The target is a histidine kinase from Actinomycetaceae.

Target sequence: MSDAPAILPVDLDRIERALRDVGTHPRPSASNPTQLQVRLGSDLFFVSLSEGDDPWLTVSAARLITRLFSRQAGTLIERANQWNAQRVTPTAFVQTDAQDRSFVFTRLRVSTAHGLSDAQLRTNVNVGLKGGRQALDFIDGVSQPPATTAPTSQRAESDDVS

Starting nanobody, numbered sequentially rather than by an antibody scheme: QVQLQESGGGLVQAGGSLRLSCAASERLDSLDLMGWFRQAPGREREFLAQIVIWNGATYYAESVKDRTTISRDNAKNTVYLEMNNLNADDTGIYFCAAVRFNIDDFSVEFRYWGQGTQVTVSS

Every structure and outcome here is a computed prediction, and none comes from a binding measurement.

## Step 1: positions 56, 103 and 106

What happens when the binder takes G to D at position 56 in CDR2, along with I to V at position 103 and F to Y at position 106 in CDR3?

Result: Computed binding goes up, and this variant becomes the current lead. Y106 keeps the old ring's packing against target F93, F105 and R107, reaches F46 and S60, and hydrogen bonds to S60. The smaller V103 gives up target S60 but retains F46, while position 56 has no stable contact before or after. The added hydroxyl plausibly helps, though its effect is not isolated.

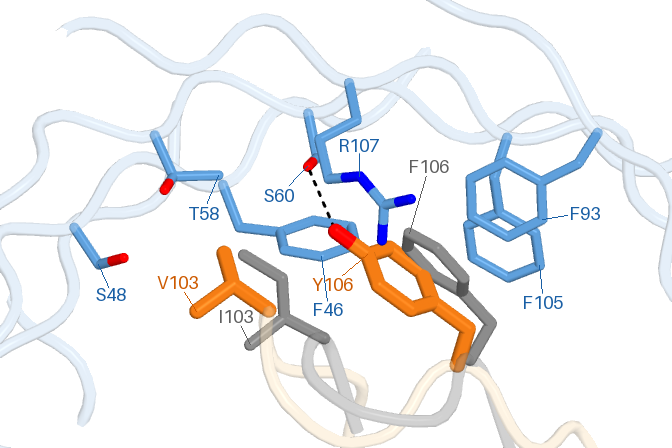
F to Y at position 106 and I to V at position 103, with old side chains gray, new ones orange, and target residues, including F46, S60 and F105, blue. Only one of the repeated predictions is pictured each time, with dashes for its possible hydrogen bonds; the description keeps to bonds found in a majority of the models.

## Step 2: positions 32 and 108

How does the current lead respond to D to E at position 32 in CDR1 and V to N at position 108 in CDR3?

Result: The variant is expected to be a much weaker binder, and it cannot be reliably placed on the target. Binder D32 only grazes target Q37 and L44, whereas V108 rests against target F103 and F105. A polar amide probably suits those rings poorly, but either substitution could contribute.

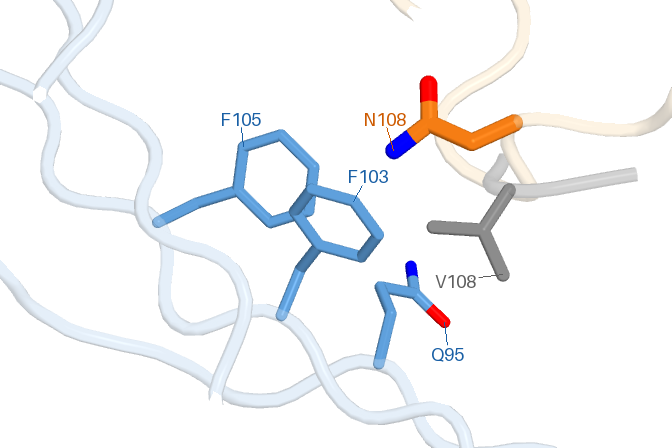
V to N at position 108, overlaid on the earlier pose beside target Q95, F103 and F105.

## Step 3: position 102

What is the effect of N to D at position 102 in CDR3?

Result: The predicted effect is positive, and D102 is carried forward. Where the asparagine has no lasting contact, the aspartate just brushes target F46. Elsewhere, binder F47 and V52 lose their packing on target R101 and L64, respectively, and binder R72 approaches the similarly charged target R39. These contacts do not explain the gain.

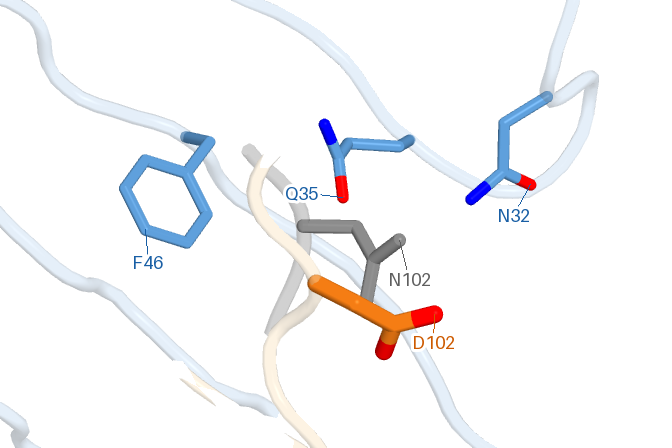
N to D at position 102, with target N32, Q35 and F46.

## Step 4: position 33

How does L to K at position 33 in CDR1 fare?

Result: Computed binding goes down sharply, leaving no dependable pose. In the current lead, L33 lies against target F103. Lysine trades a branched hydrocarbon for a flexible chain with a charged tip, which is probably costly to bury beside an aromatic ring.

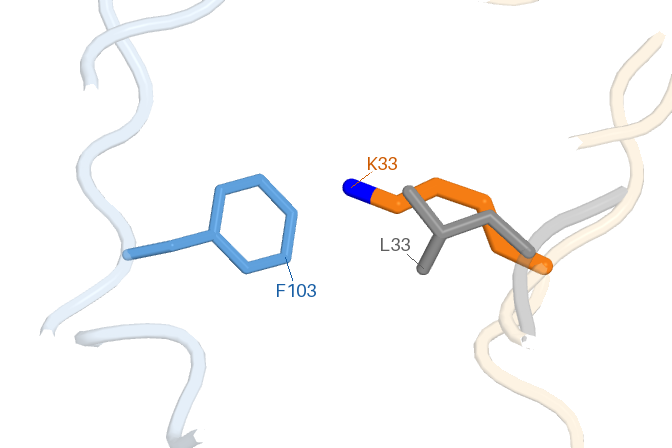
L to K at position 33, superimposed on the earlier pose next to target F103.

## Step 5: positions 33 and 101

What follows from L to I at position 33 together with F to Y at position 101 in CDR3?

Result: This pair is far inferior by the score, and its placement is uncertain. Binder F101 normally sits among target L44, F46, A62, F103 and F105, sharing F103 with binder L33. A hydroxyl may be unwelcome in that hydrophobic patch, or isoleucine's different branching may spoil the fit.

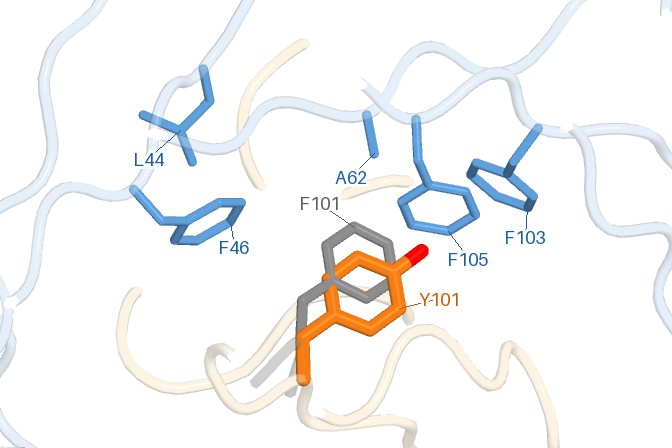
F to Y at position 101, among target L44, F46, A62, F103 and F105.

## Step 6: positions 33 and 54

Does L to F at position 33, with W to I at position 54 in CDR2, help or hurt?

Result: The predicted effect is strongly negative, and no trustworthy complex emerges. Binder W54 covers target R39, D43 and L44 and hydrogen bonds to the backbone of S42. Isoleucine has neither the broad ring nor its hydrogen bond donor, while phenylalanine at 33 may crowd target F103. The two effects cannot be separated.

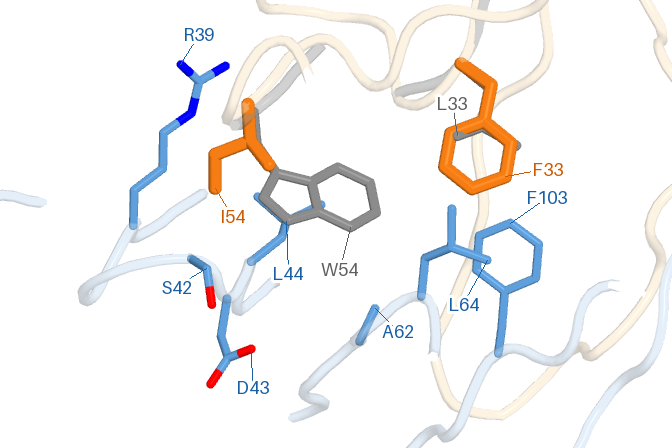
W to I at position 54 and L to F at position 33, overlaid on the earlier pose near target R39, S42, L44 and F103.

## Step 7: positions 59 and 101

What comes of Y to R at position 59 in CDR2 and F to M at position 101?

Result: The variant is expected to be a weaker binder. M101 keeps target F46 and F103 but loses L44, A62 and F105. R59 retains target R101 and bonds to the backbone of Q99, but gives up tyrosine's packing on L64 and T66 and lies near the positive target R71. Both reduced packing and charge repulsion are plausible causes.

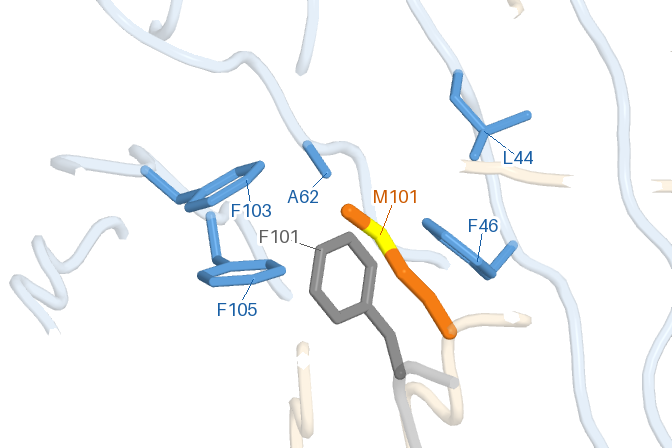
F to M at position 101, with target L44, F46, A62, F103 and F105.

## Step 8: positions 30, 102 and 106

Suppose the binder takes S to R at position 30 in CDR1, D to E at position 102 and Y to F at position 106. What changes?

Result: Computed binding goes down steeply, and the pose becomes unreliable. Binder S30 and D102 only skim target S31 and F46, respectively, while Y106 hydrogen bonds to target S60. Losing that hydroxyl may matter, but the starting design holds a pose with F106, so the other substitutions may share the blame.

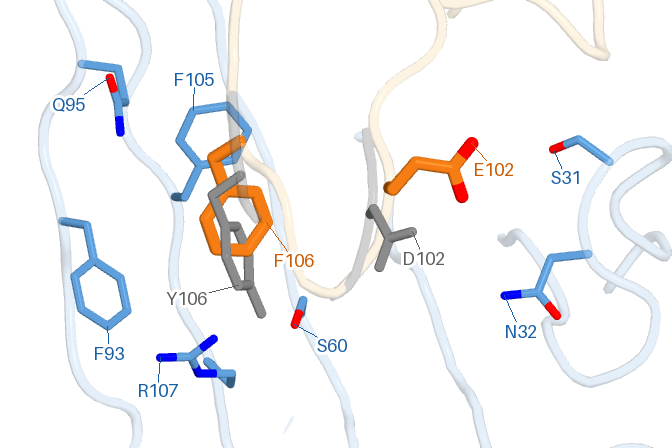
Y to F at position 106 and D to E at position 102, with target residues including N32, S60 and F105.

## Step 9: positions 29, 33 and 102

How do D to Y at position 29 in CDR1, L to S at position 33 and D to I at position 102 perform together?

Result: By the score they are far inferior, with no convincing placement. In the current lead, D29 lightly touches target Q37 and R39, and D102 is similarly peripheral. Serine is probably too small and polar to replace L33 against target F103, though it is not tested alone.

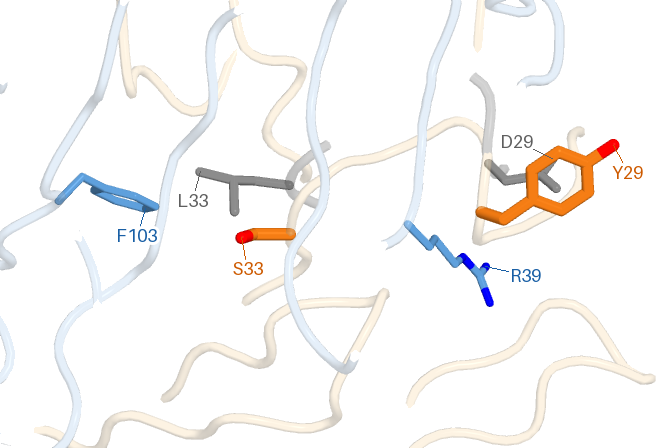
D to Y at position 29 and L to S at position 33, with target R39 and F103.

## Step 10: positions 29, 53 and 104

What about D to N at position 29, I to V at position 53 in CDR2 and D to N at position 104 in CDR3?

Result: Computed binding is about level, so the current lead stays. N29 turns a glancing contact with target R39 into a hydrogen bond. Position 53 grazes the same arginine with either side chain, and position 104 still has no steady partner. An extra hydrogen bond need not bring a net gain.

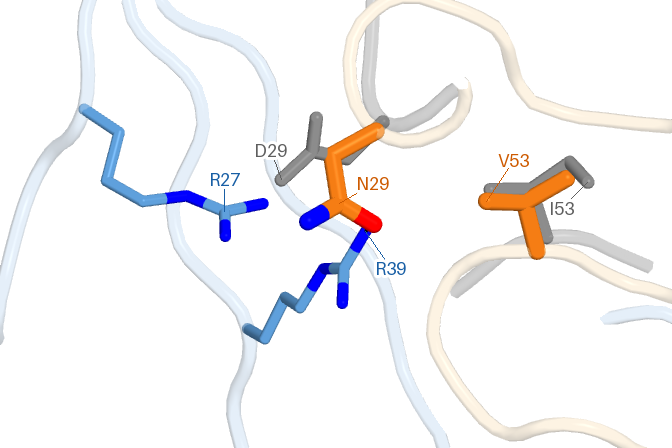
D to N at position 29 and I to V at position 53, with target R27 and R39.

## Step 11: position 109

What does E to L at position 109 in CDR3 do?

Result: Its predicted effect is negative. Binder E109 makes marginal contact with target T96, D97 and A98, and leucine finds no stable contact. Such light contacts explain little, although an exposed hydrophobic side chain may be less comfortable here than a charged one.

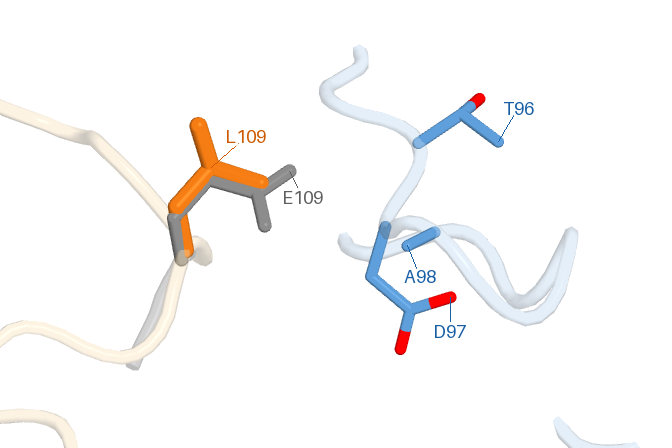
E to L at position 109, near target T96, D97 and A98.

## Step 12: position 55

How does N to Q at position 55 in CDR2 compare with the current lead?

Result: The two are roughly equal by the score, and the substitution is not kept. N55 hydrogen bonds to the backbone of target S42, whereas the longer glutamine bonds to that of L64 and packs against both residues. Binder V52 and W54 also gain packing, yet the rearrangement appears to be an even trade.

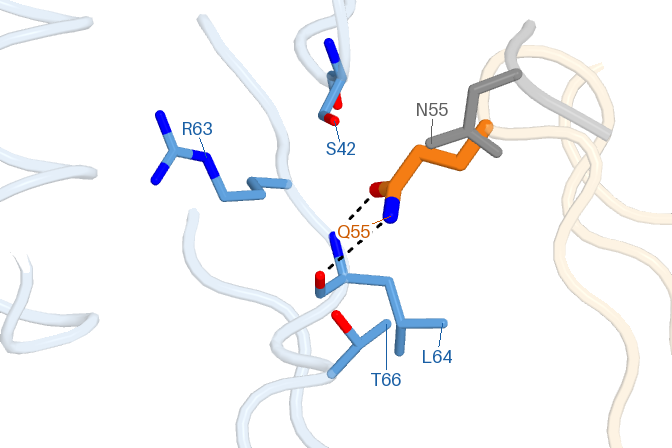
N to Q at position 55, with target S42, R63, L64 and T66.

## Step 13: positions 32 and 104

What happens with D to S at position 32 and D to I at position 104?

Result: This variant is expected to be a much stronger binder and becomes the current lead. Position 32 goes from brushing target Q37 and L44 to brushing only L44, and position 104 remains without a steady partner. Binder F101, however, gains a backbone hydrogen bond to target Q35. Removing negative charges may let the loops settle more favorably, but the direct contacts do not account for so large a gain, and neither substitution can take sole credit.

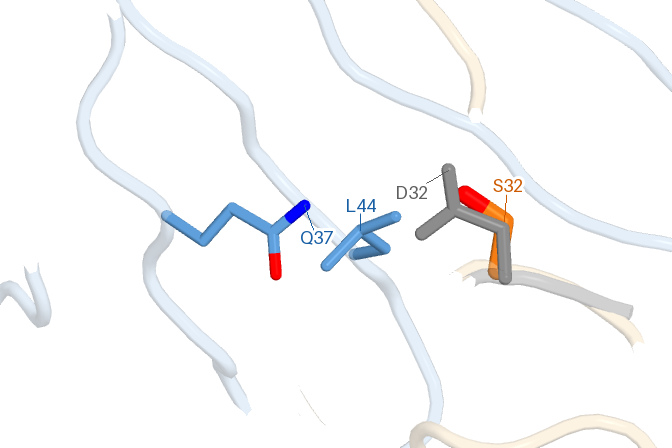
D to S at position 32, beside target Q37 and L44.

## Step 14: position 106

What is the outcome of Y to N at position 106?

Result: The predicted effect is severely negative, with no reliable pose. Y106 spans target F46, S60, F93, F105 and R107, hydrogen bonds to S60 and makes a backbone hydrogen bond to Q95. Asparagine can form hydrogen bonds too, so the loss suggests that the ring's reach and packing surface are needed.

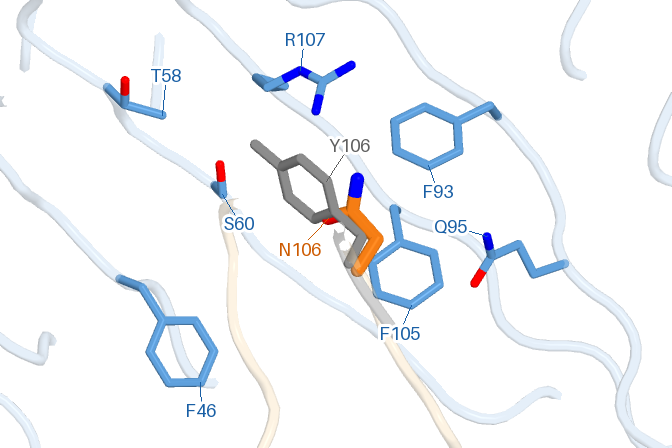
Y to N at position 106, with target residues including F46, S60, F93, F105 and R107.

## Step 15: positions 33, 50 and 108

How does the binder fare with L to F at position 33, Q to E at position 50 in CDR2 and V to H at position 108?

Result: It is far inferior by the score and lacks a credible placement. In the current lead, Q50 hydrogen bonds to target R101, L33 meets target F103, and V108 fits against target Q95, D97, F103 and F105. Glutamate could in principle pair with the arginine, but the larger rings at 33 and 108 may not fit. The individual effects remain unknown.

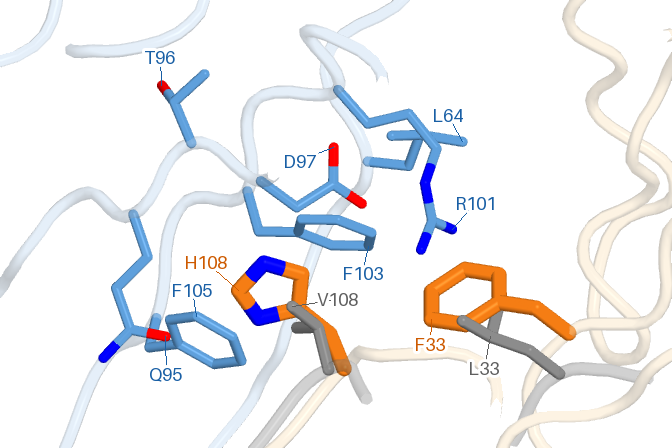
V to H at position 108 and L to F at position 33, with target residues including Q95, D97, F103 and F105.

## Step 16: position 101

What follows from F to R at position 101?

Result: Computed binding goes down a long way, and the complex is no longer well defined. F101 makes a backbone hydrogen bond to target Q35 and fills the patch formed by target L44, F46, A62, F103 and F105. Arginine presumably sacrifices that fit while bringing a charge into nonpolar surroundings.

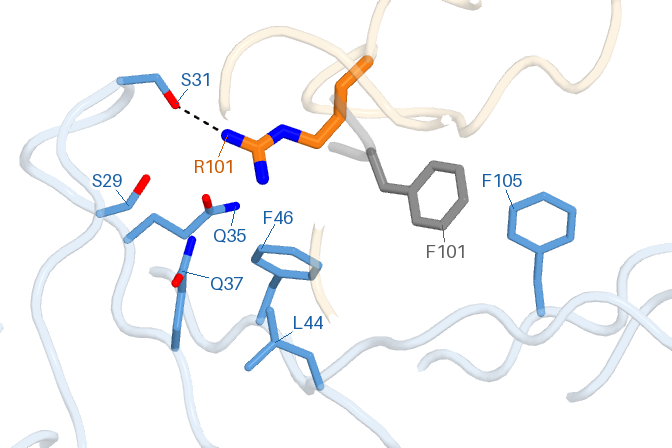
F to R at position 101, with target residues including Q35, L44, F46 and F105.

## Step 17: positions 29, 50 and 101

What if F to R at position 101 comes with D to S at position 29 and Q to N at position 50?

Result: A much weaker binder is again expected, without a dependable pose. Serine cannot keep the salt bridge that D29 makes with target R27 in the current lead, and the shorter N50 may fall short of target R101. Step 16 shows that arginine at binder position 101 suffices for a large loss, so little can be learned about its companions.

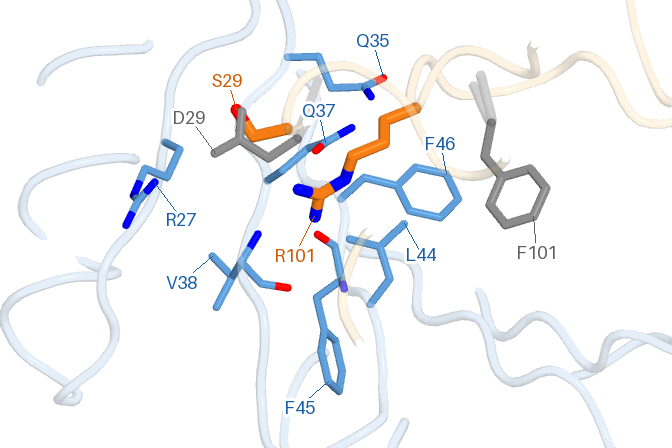
F to R at position 101 and D to S at position 29, laid over the earlier pose near target R27, Q35, L44 and F46.

## Step 18: positions 105, 106 and 107

What is the effect of D to S at position 105, Y to F at position 106 and S to T at position 107, all in CDR3?

Result: The predicted effect is strongly negative, and the binder shifts on the target. F106 keeps target F93, F105 and R107 but loses F46 and the bond to S60. Positions 105 and 106 both lose their backbone hydrogen bonds to target Q95, while position 107 has no stable contact either way. In CDR1, E26 and D29 lose their links to target S31 and R27, respectively. The missing hydroxyl is a reasonable suspect, consistent with steps 1 and 8, but it is never varied alone.

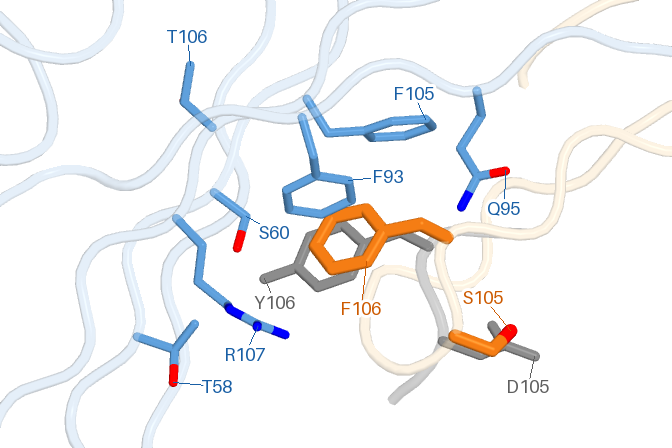
Y to F at position 106 and D to S at position 105, with target residues including S60, F93, Q95 and R107.

## What the predictions favor

The best design is the one from step 13, expected to be a much stronger binder than the start, with a confidently predicted interface. It carries D56, V103 and Y106 from step 1, D102 from step 3, and S32 and I104 from step 13.

Final sequence: QVQLQESGGGLVQAGGSLRLSCAASERLDSLSLMGWFRQAPGREREFLAQIVIWNDATYYAESVKDRTTISRDNAKNTVYLEMNNLNADDTGIYFCAAVRFDVIDYSVEFRYWGQGTQVTVSS

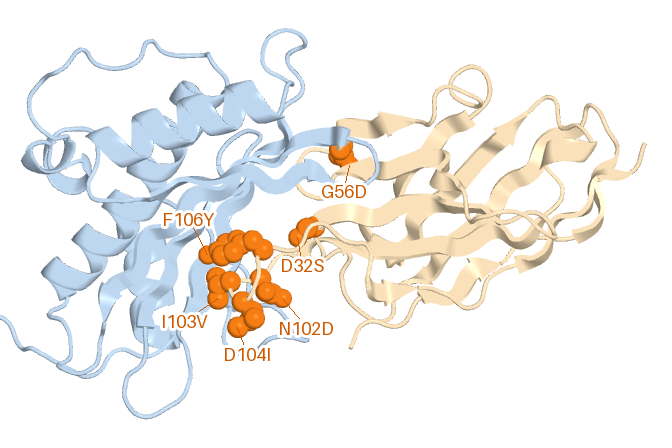
The final complex, with the target pale blue, the binder pale orange and side chains that differ from the start as orange spheres.

The predictions favor a binder that covers the hydrophobic face of the target's strands, around F46, F103 and F105, with aromatic CDR3 side chains. Binder position 101 does best with phenylalanine, and 106 with tyrosine, which also bonds to target S60. Aliphatic side chains at binder positions 33, 103 and 108 complete the packing.

Around this core, the favored model keeps binder W54 against target R39, D43 and L44, and binder Y59 against target L64, T66 and R101. Polar links join binder Q50 to target R101 and binder D29 to target R27, with backbone hydrogen bonds from CDR3 to target Q35 and Q95. Lightly engaged positions offer room for gains, as with aspartate at 102 and the pairing of serine at 32 with isoleucine at 104.

The clearest things to avoid in the binder are lysine at 33, arginine at 101, asparagine at 106 and, less severely, leucine at 109. Combined substitutions also argue, more tentatively, against other replacements for L33 or F101, against polar or bulky side chains at 108, and against removing the rings at 54 and 59.